The target was the copper-sensing transcriptional repressor CsoR from Actinomycetes, possibly a single domain of the protein. Its binding site was almost entirely helical, with a basic patch beside a largely hydrophobic surface.

Target sequence: MGIEELQAEQRKALNRLKRARGQLNAVIENFENGGECVDVIHQLAAVTSALNRAGFTIVAAAMKNCAFSDEPLTTPEELEKAFTSLA

Starting minibinder, 90 residues: GLTVDKDKDGDADKAELVMPDGAVSASAERDDDGDYELTFTDYGPDVDEITFTASKSKVKKLLKLLPPEARENNPALAAIAAVLEAVASA

A model of the two together, with the target as the first chain:
Amino acid sequence: MGIEELQAEQRKALNRLKRARGQLNAVIENFENGGECVDVIHQLAAVTSALNRAGFTIVAAAMKNCAFSDEPLTTPEELEKAFTSLA
Amino acid sequence: GLTVDKDKDGDADKAELVMPDGAVSASAERDDDGDYELTFTDYGPDVDEITFTASKSKVKKLLKLLPPEARENNPALAAIAAVLEAVASA
């Protein structure tokens, strides 16, 4: 697996984070404009879901890198600790 | 939910879990060499996949990266672990 493929996988994770940021910005704007509590809560739930999906992508990319990299950027122990912190 | 297709010997040929909301899925499918092609899909507005091949031994190592505490509070990580566990236990 080449460096360009690794960078492409990282970009996928970054894009999911950017989507979550955009959704959070929308929640904040609705809240500031006096949006109904139920609507704001549903939007917030969507942000939580988007962050979980970003985490899914990040973990999958990390596992791919761990499986194929001759020079892993992080140790298995560091990865385990990081994945546990997503809980 | 998790689906597992097994061969005559009880070894997993394919395992797949699609989250109830359909937002992400994890799957493992055994190839002709006896290794597993792992696919992790996010079905957002733009579908993204991360795909790689790993031996059963490597799958067991990857599963150790997802201890019970990580899975318990994160459904997406639980989905990954469930698919890896189905392959590793076969």

In the starting design, binder D42, D46 and D48 formed salt bridges within the basic patch of target R16, R19 and R53. The binder's strands laid V24, F40, I50 and F52 along the stretch from target F56 to F68, while its helices and loops extended the interface toward target F83 and L86. All structures and effects on binding described here were computed rather than measured and, however plausible, remain predictions.

Each variant was compared with its parent, the best design up to that point. Residues belong to the binder unless marked as target or CsoR residues.

## Variant 1: G44W and L65H

The G44W and L65H variant ranked worse and could not be placed reliably on the target. In the parent, loop residue G44 grazed target R16 and R53, and L65 in helix 1 lay against target P76, L79 and F83. Either crowding in the loop or a polar histidine on that hydrophobic patch could have been responsible.

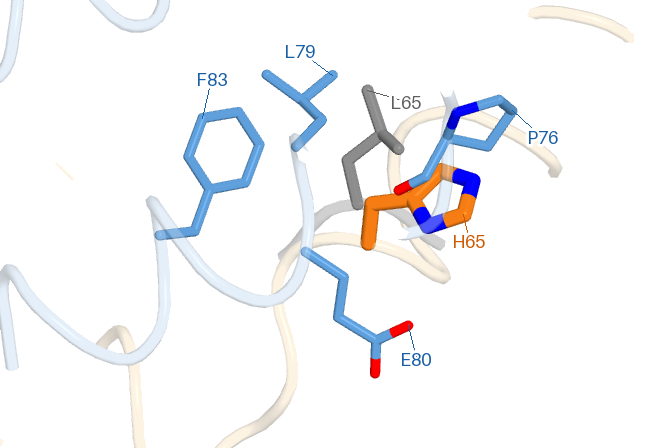
L65H near target P76, L79, E80 and F83, with the old side chain in gray, the new one in orange and target residues in blue. Only one of the repeated predictions is pictured each time, with dashes for its possible hydrogen bonds; the text counts only contacts that most of the models share.

## Variant 2: F40L and L66Y

Together, F40L and L66Y were predicted to be strongly deleterious, and no dependable binding geometry emerged. F40 in strand 4 had covered target F56 and A60, while loop residue L66 had met target M63 and F83. Leucine may have underfilled the first site, or tyrosine overfilled the second.

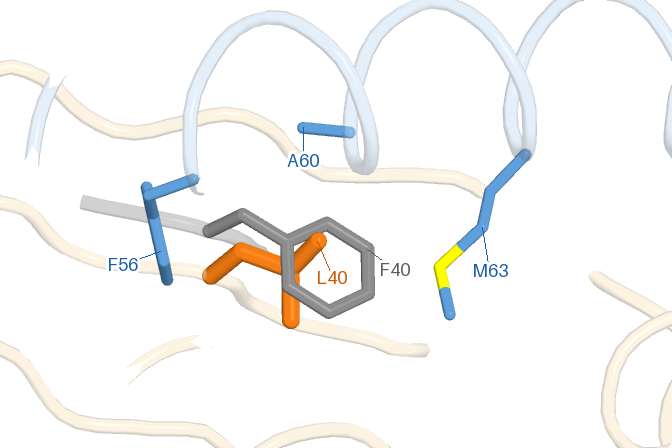
F40L with target F56, A60 and M63.

## Variant 3: A70G and L77S

A70G with L77S was computed to be unfavorable, and the binder's placement became uncertain. A70 in helix 2 had touched target T84, and L77 in helix 3 had contacted target V59 and L86. Both substitutions removed nonpolar surface, and glycine may also have loosened its helix.

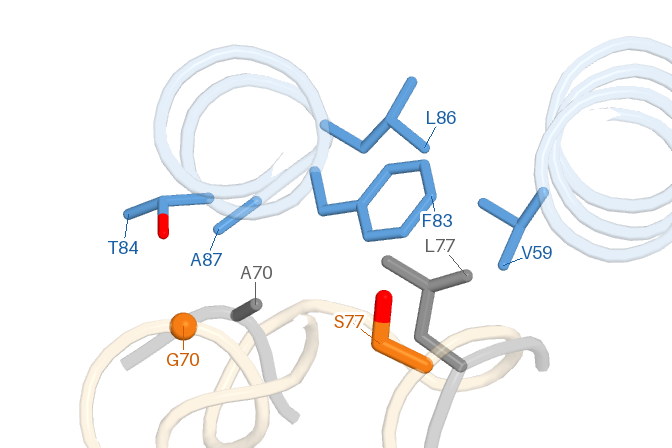
L77S and A70G among target V59, F83, T84, L86 and A87.

## Variant 4: P45K and A76E

P45K and A76E were jointly predicted to stabilize the complex and were carried forward. In helix 3, E76 kept alanine's contact with target F56 and also reached the polar target N52. Loop residue K45 gave up proline's contact with target R19. Elsewhere, D42 gained a backbone hydrogen bond to target R16, and N74 bonded to the backbone of target L86. Glutamate's longer reach may have helped, although it was not tested alone.

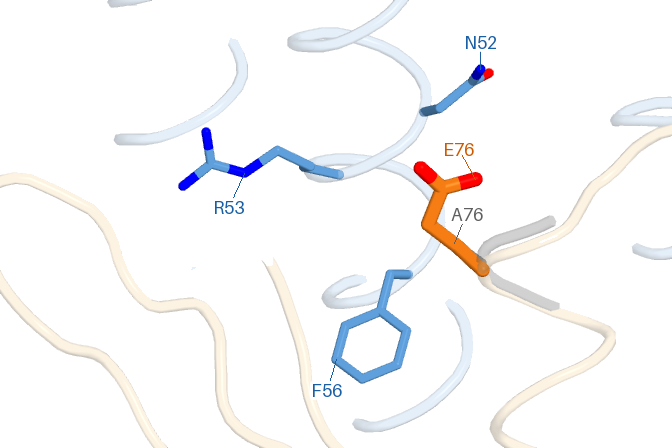
A76E beside target N52, R53 and F56.

## Variant 5: L17F and D21N

The pair L17F and D21N was predicted to be neutral, and the parent was retained. Neither position 17 in strand 2 nor loop position 21 engaged CsoR consistently before or after substitution, which fitted the lack of effect.

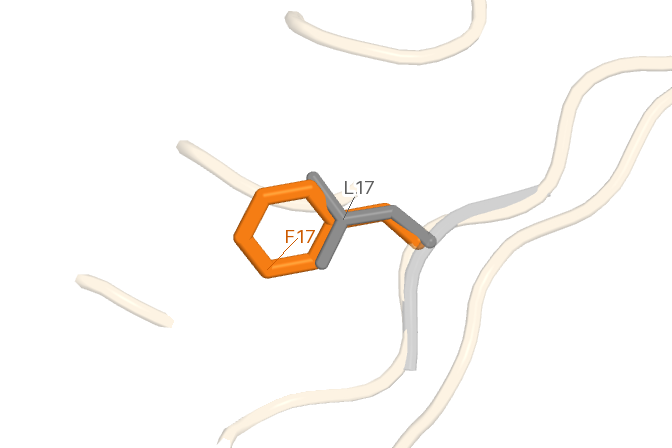
L17F, with no target residue near enough to be drawn.

## Variant 6: E49R and E69M

Combining E49R with E69M was predicted to destabilize the complex. Position 49 in strand 5 kept its backbone hydrogen bond to target K12, and M69 in helix 2 settled against target A87, which glutamate had only brushed. However, the D46 salt bridge to target R19, the D42 backbone bond to target R16 and the I50 contact with target T57 disappeared. Added positive charge may have suited the basic patch poorly.

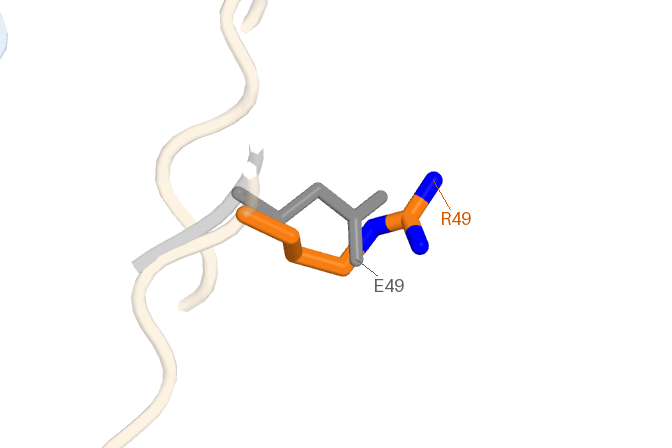
E49R, with no target residue within drawing range.

## Variant 7: K45P and D46P

The loop substitutions K45P and D46P ranked better and entered the parent. The restored P45 made a backbone hydrogen bond to target R19, where lysine had made no lasting contact. P46 lost aspartate's salt bridge to target R19 but kept the backbone bond to target R16, and G44 gained one to target R53. Consecutive prolines may have stiffened the loop in a shape that presented its backbone to the arginines.

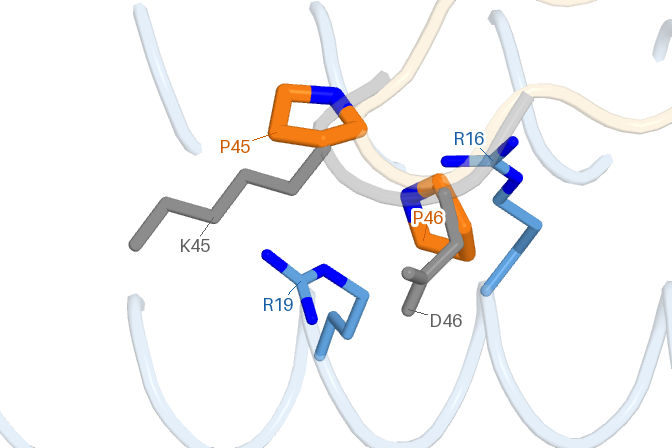
D46P and K45P next to target R16 and R19.

## Variant 8: L65I and P67Y

L65I plus P67Y was computed to be unfavorable. I65 retained target L79 but traded target P76 and F83 for E80, while Y67 lost proline's loop contact with target E80. Neighboring L66 also left target M63. A β-branched residue in the helix, or the loss of proline's constraint, may have shifted this segment.

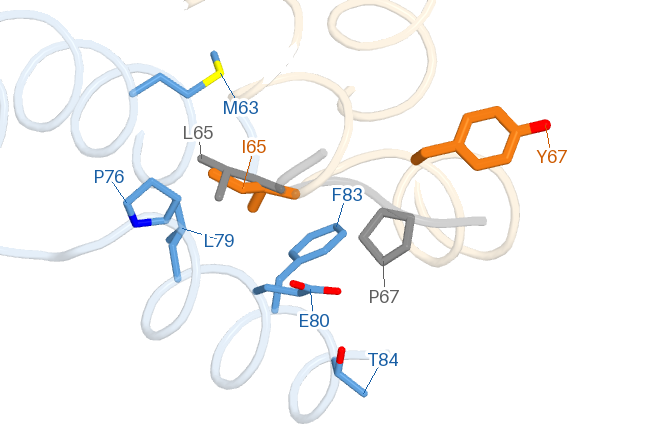
L65I and P67Y with target M63, P76, L79, E80, F83 and T84.

## Variant 9: F40Y and K58R

With F40Y and K58R, the design ranked far worse. Y40 still covered target F56 and A60, and R58 in helix 1 kept its contact with target A67 while adding a hydrogen bond to the backbone of target C66. The contacts did not explain the result, though burial of the tyrosine hydroxyl was a possible cost.

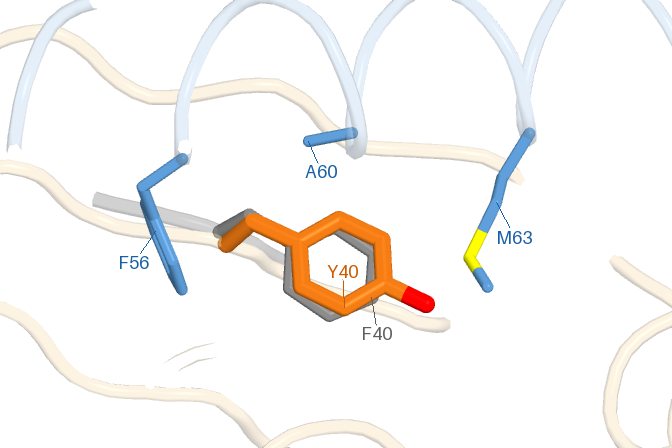
F40Y alongside target F56, A60 and M63.

## Variant 10: A70Y and L77F

A70Y and L77F together were predicted to be deleterious. Y70 moved from target T84 to target F83, bonding to its backbone, and F77 kept target V59 but exchanged target L86 for G55. Farther away, D42 lost packing against target R53, P45 its bond to target R19, and I50 its contact with target T57. The larger rings may have displaced the binder.

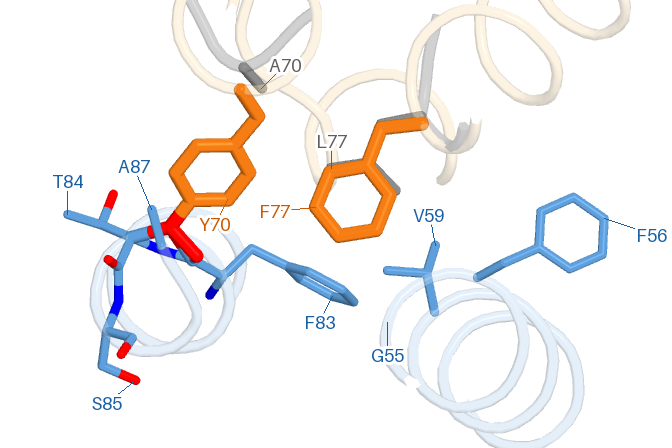
A70Y and L77F near target G55, V59, F83 and T84.

## Variant 11: F52Q and L77Q

F52Q with L77Q was computed to be favorable, and both were kept. In strand 5, Q52 held target K64 and F68 but released target M63 and A67. Q77 retained target V59 and left target L86 for F83, hydrogen bonding to its backbone. A54 also gained contact with target F68, V24 with target R53, and K58 a bond to the backbone of target A67, although the P45 bond to target R19 was among the contacts lost. Glutamine's ability to both pack and hydrogen bond may have suited position 77, but neither substitution was isolated.

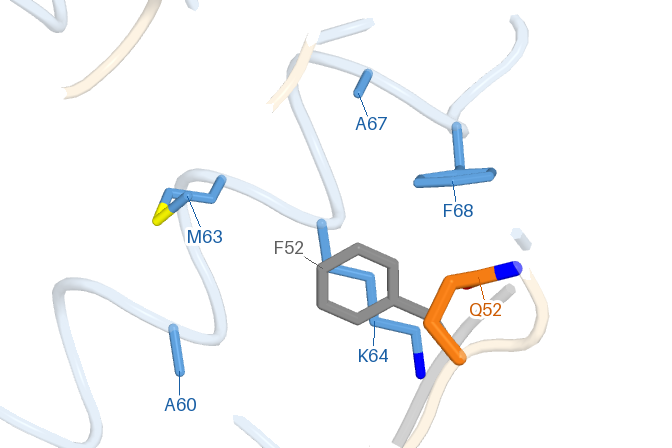
F52Q amid target A60, M63, K64, A67 and F68.

## Variant 12: Q52H and L65T

Q52H and L65T were predicted to destabilize the complex substantially. H52 preserved the contacts with target K64 and F68. L65 lay against target M63, C66 and P76 in this parent, whereas T65 met target P76 and F83. K58 lost its bond to target A67, and Q77 left target V59. Threonine may have been too short and polar for this surface.

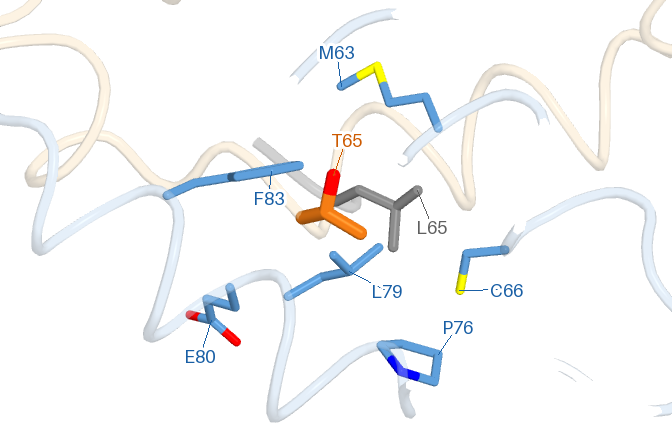
L65T with target M63, C66, P76, L79, E80 and F83.

## Variant 13: L62V and L66W

The combination of L62V and L66W was computed to be highly unfavorable. In helix 1, the shorter V62 kept target M63 and F68 but no longer reached target A67. W66 stayed on target F83 and swapped target M63 for V59. The G44 bond to target R53 also vanished, suggesting that resizing these leucines disturbed the fit well beyond their own site.

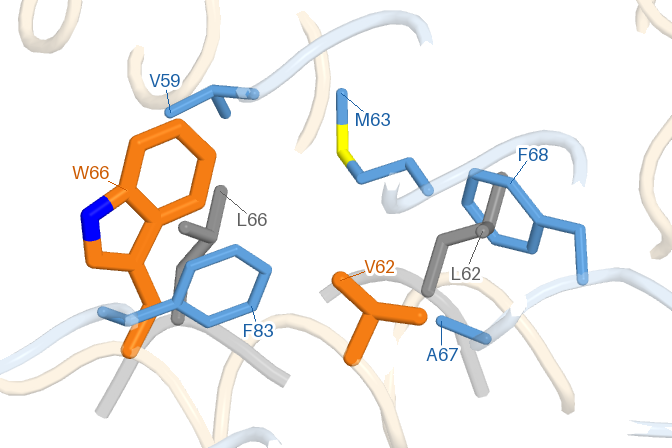
L62V and L66W beside target V59, M63, A67, F68 and F83.

## Variant 14: T41S and I50T

T41S with I50T ranked far worse and gave no trustworthy model of the complex. T41 in strand 4 had only skimmed target F56, whereas I50 in strand 5 had nestled among target E9, T57, A60 and A61. Loss of that nonpolar bulk was the likelier cause, though T41S could have contributed.

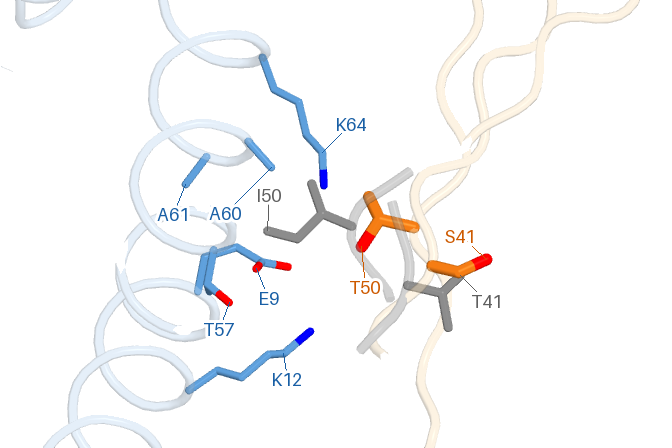
I50T and T41S with target E9, K12, T57, A60, A61 and K64.

## Variant 15: A23D and V24L

The A23D and V24L variant ranked about level with the parent and was not adopted. Loop residue D23 added a salt bridge to its existing contact with target R53, and L24 in strand 3 touched target R53 and F56 as valine had. The cost of desolvating the charges may have offset their pairing.

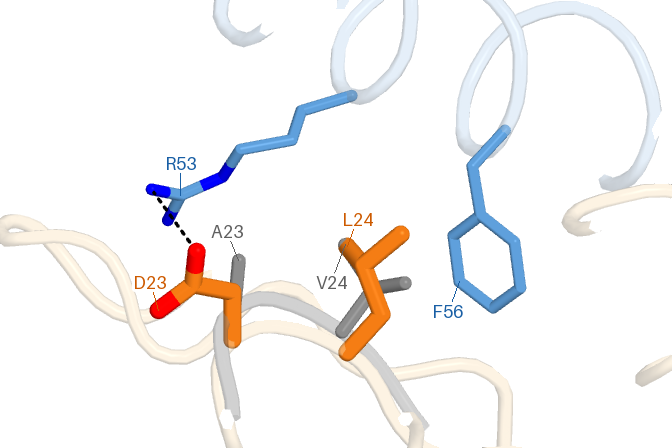
V24L and A23D near target R53 and F56.

## Variant 16: L62F and E69L

L62F plus E69L was predicted to be markedly deleterious. F62 kept target M63, A67 and F68 and added target F83, while L69 lost glutamate's marginal contact with target T84. These contacts did not account for the decline; the rigid ring may have fitted less well than leucine.

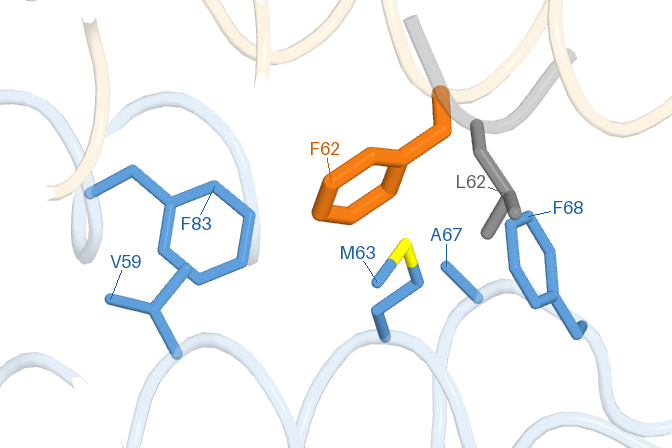
L62F among target V59, M63, A67, F68 and F83.

## Variant 17: A26L and L62D

A26L and L62D were predicted to destabilize the complex severely, leaving the binding mode unresolved. A26 in strand 3 had made only glancing contact with target F56. Aspartate at position 62 would have put a charge against target M63, A67 and F68, a probable penalty, although the larger L26 may also have interfered.

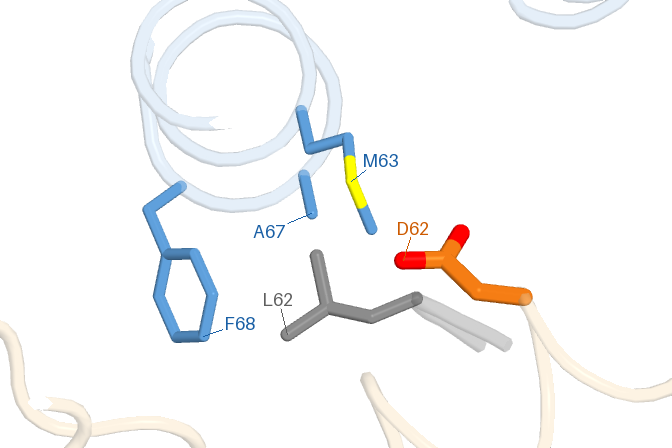
L62D laid onto the parent's pose, with target M63, A67 and F68.

## Variant 18: A54I and K58Q

Pairing A54I with K58Q was computed to be strongly unfavorable. Both I54 in strand 5 and Q58 still touched target F68, but lysine's hydrogen bond to the backbone of target A67 was gone. I50 also lost target T57 and A60, and L62 lost target A67. The missing bond or the extra bulk at position 54 could have unseated the strand.

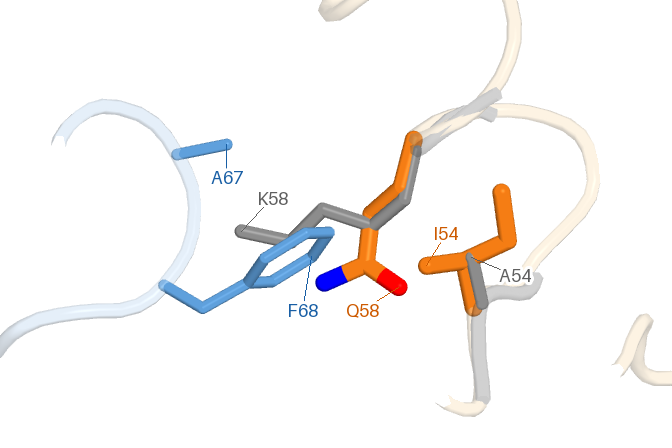
K58Q and A54I next to target A67 and F68.

## Variant 19: D21S and A54M

The design bearing D21S and A54M ranked far worse. S21 lost only a faint contact with target S49. M54 remained on target F68, but L62 lost that residue, I50 left target T57 and V24 left target R53. As with isoleucine, a larger side chain at position 54 may have wedged the surfaces apart.

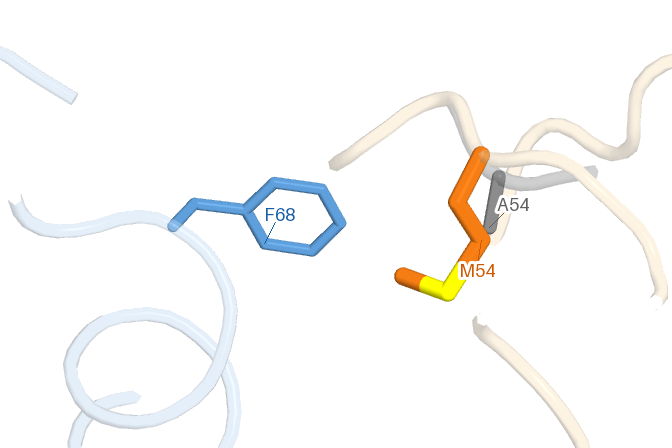
A54M beside target F68.

## The final design

Variant 11 was the best overall and ranked far better than the start, with a confidently predicted interface. It carried D46P, F52Q, A76E and L77Q, position 45 having returned to proline.

Final sequence: GLTVDKDKDGDADKAELVMPDGAVSASAERDDDGDYELTFTDYGPPVDEITQTASKSKVKKLLKLLPPEARENNPEQAAIAAVLEAVASA

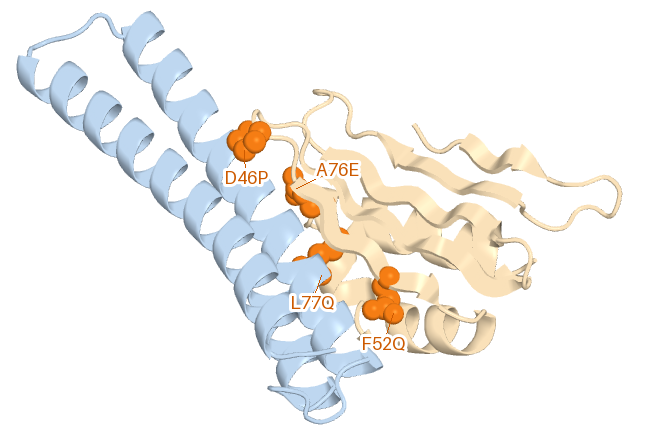
The final complex, with the target in pale blue, the binder in pale orange and side chains that differ from the start as orange spheres.

## What the predictions favored

Because substitutions came in pairs, preferences at single positions remained inferences. Across the hydrophobic surface around target F56, A60, M63, F68 and F83, the predictions favored closely fitted nonpolar side chains: phenylalanine at binder position 40, isoleucine at 50 and leucines at 62, 65 and 66. Near target A67 and F68, they favored a small alanine at 54 and a lysine at 58 that reached the target backbone.

At the basic patch, the preferred arrangement combined salt bridges from D42 and D48 with backbone hydrogen bonds from a proline-rich loop and strand 5. Polar side chains long enough to pack were accommodated at Q52, E76 and Q77, whereas variants with serine or phenylalanine at 77 ranked worse.

The predictions argued against resizing the interface leucines, adding polarity at 40, 50, 62 or 65, enlarging position 54, or placing positive charge at 49. An added contact or salt bridge was not in itself enough to improve predicted binding.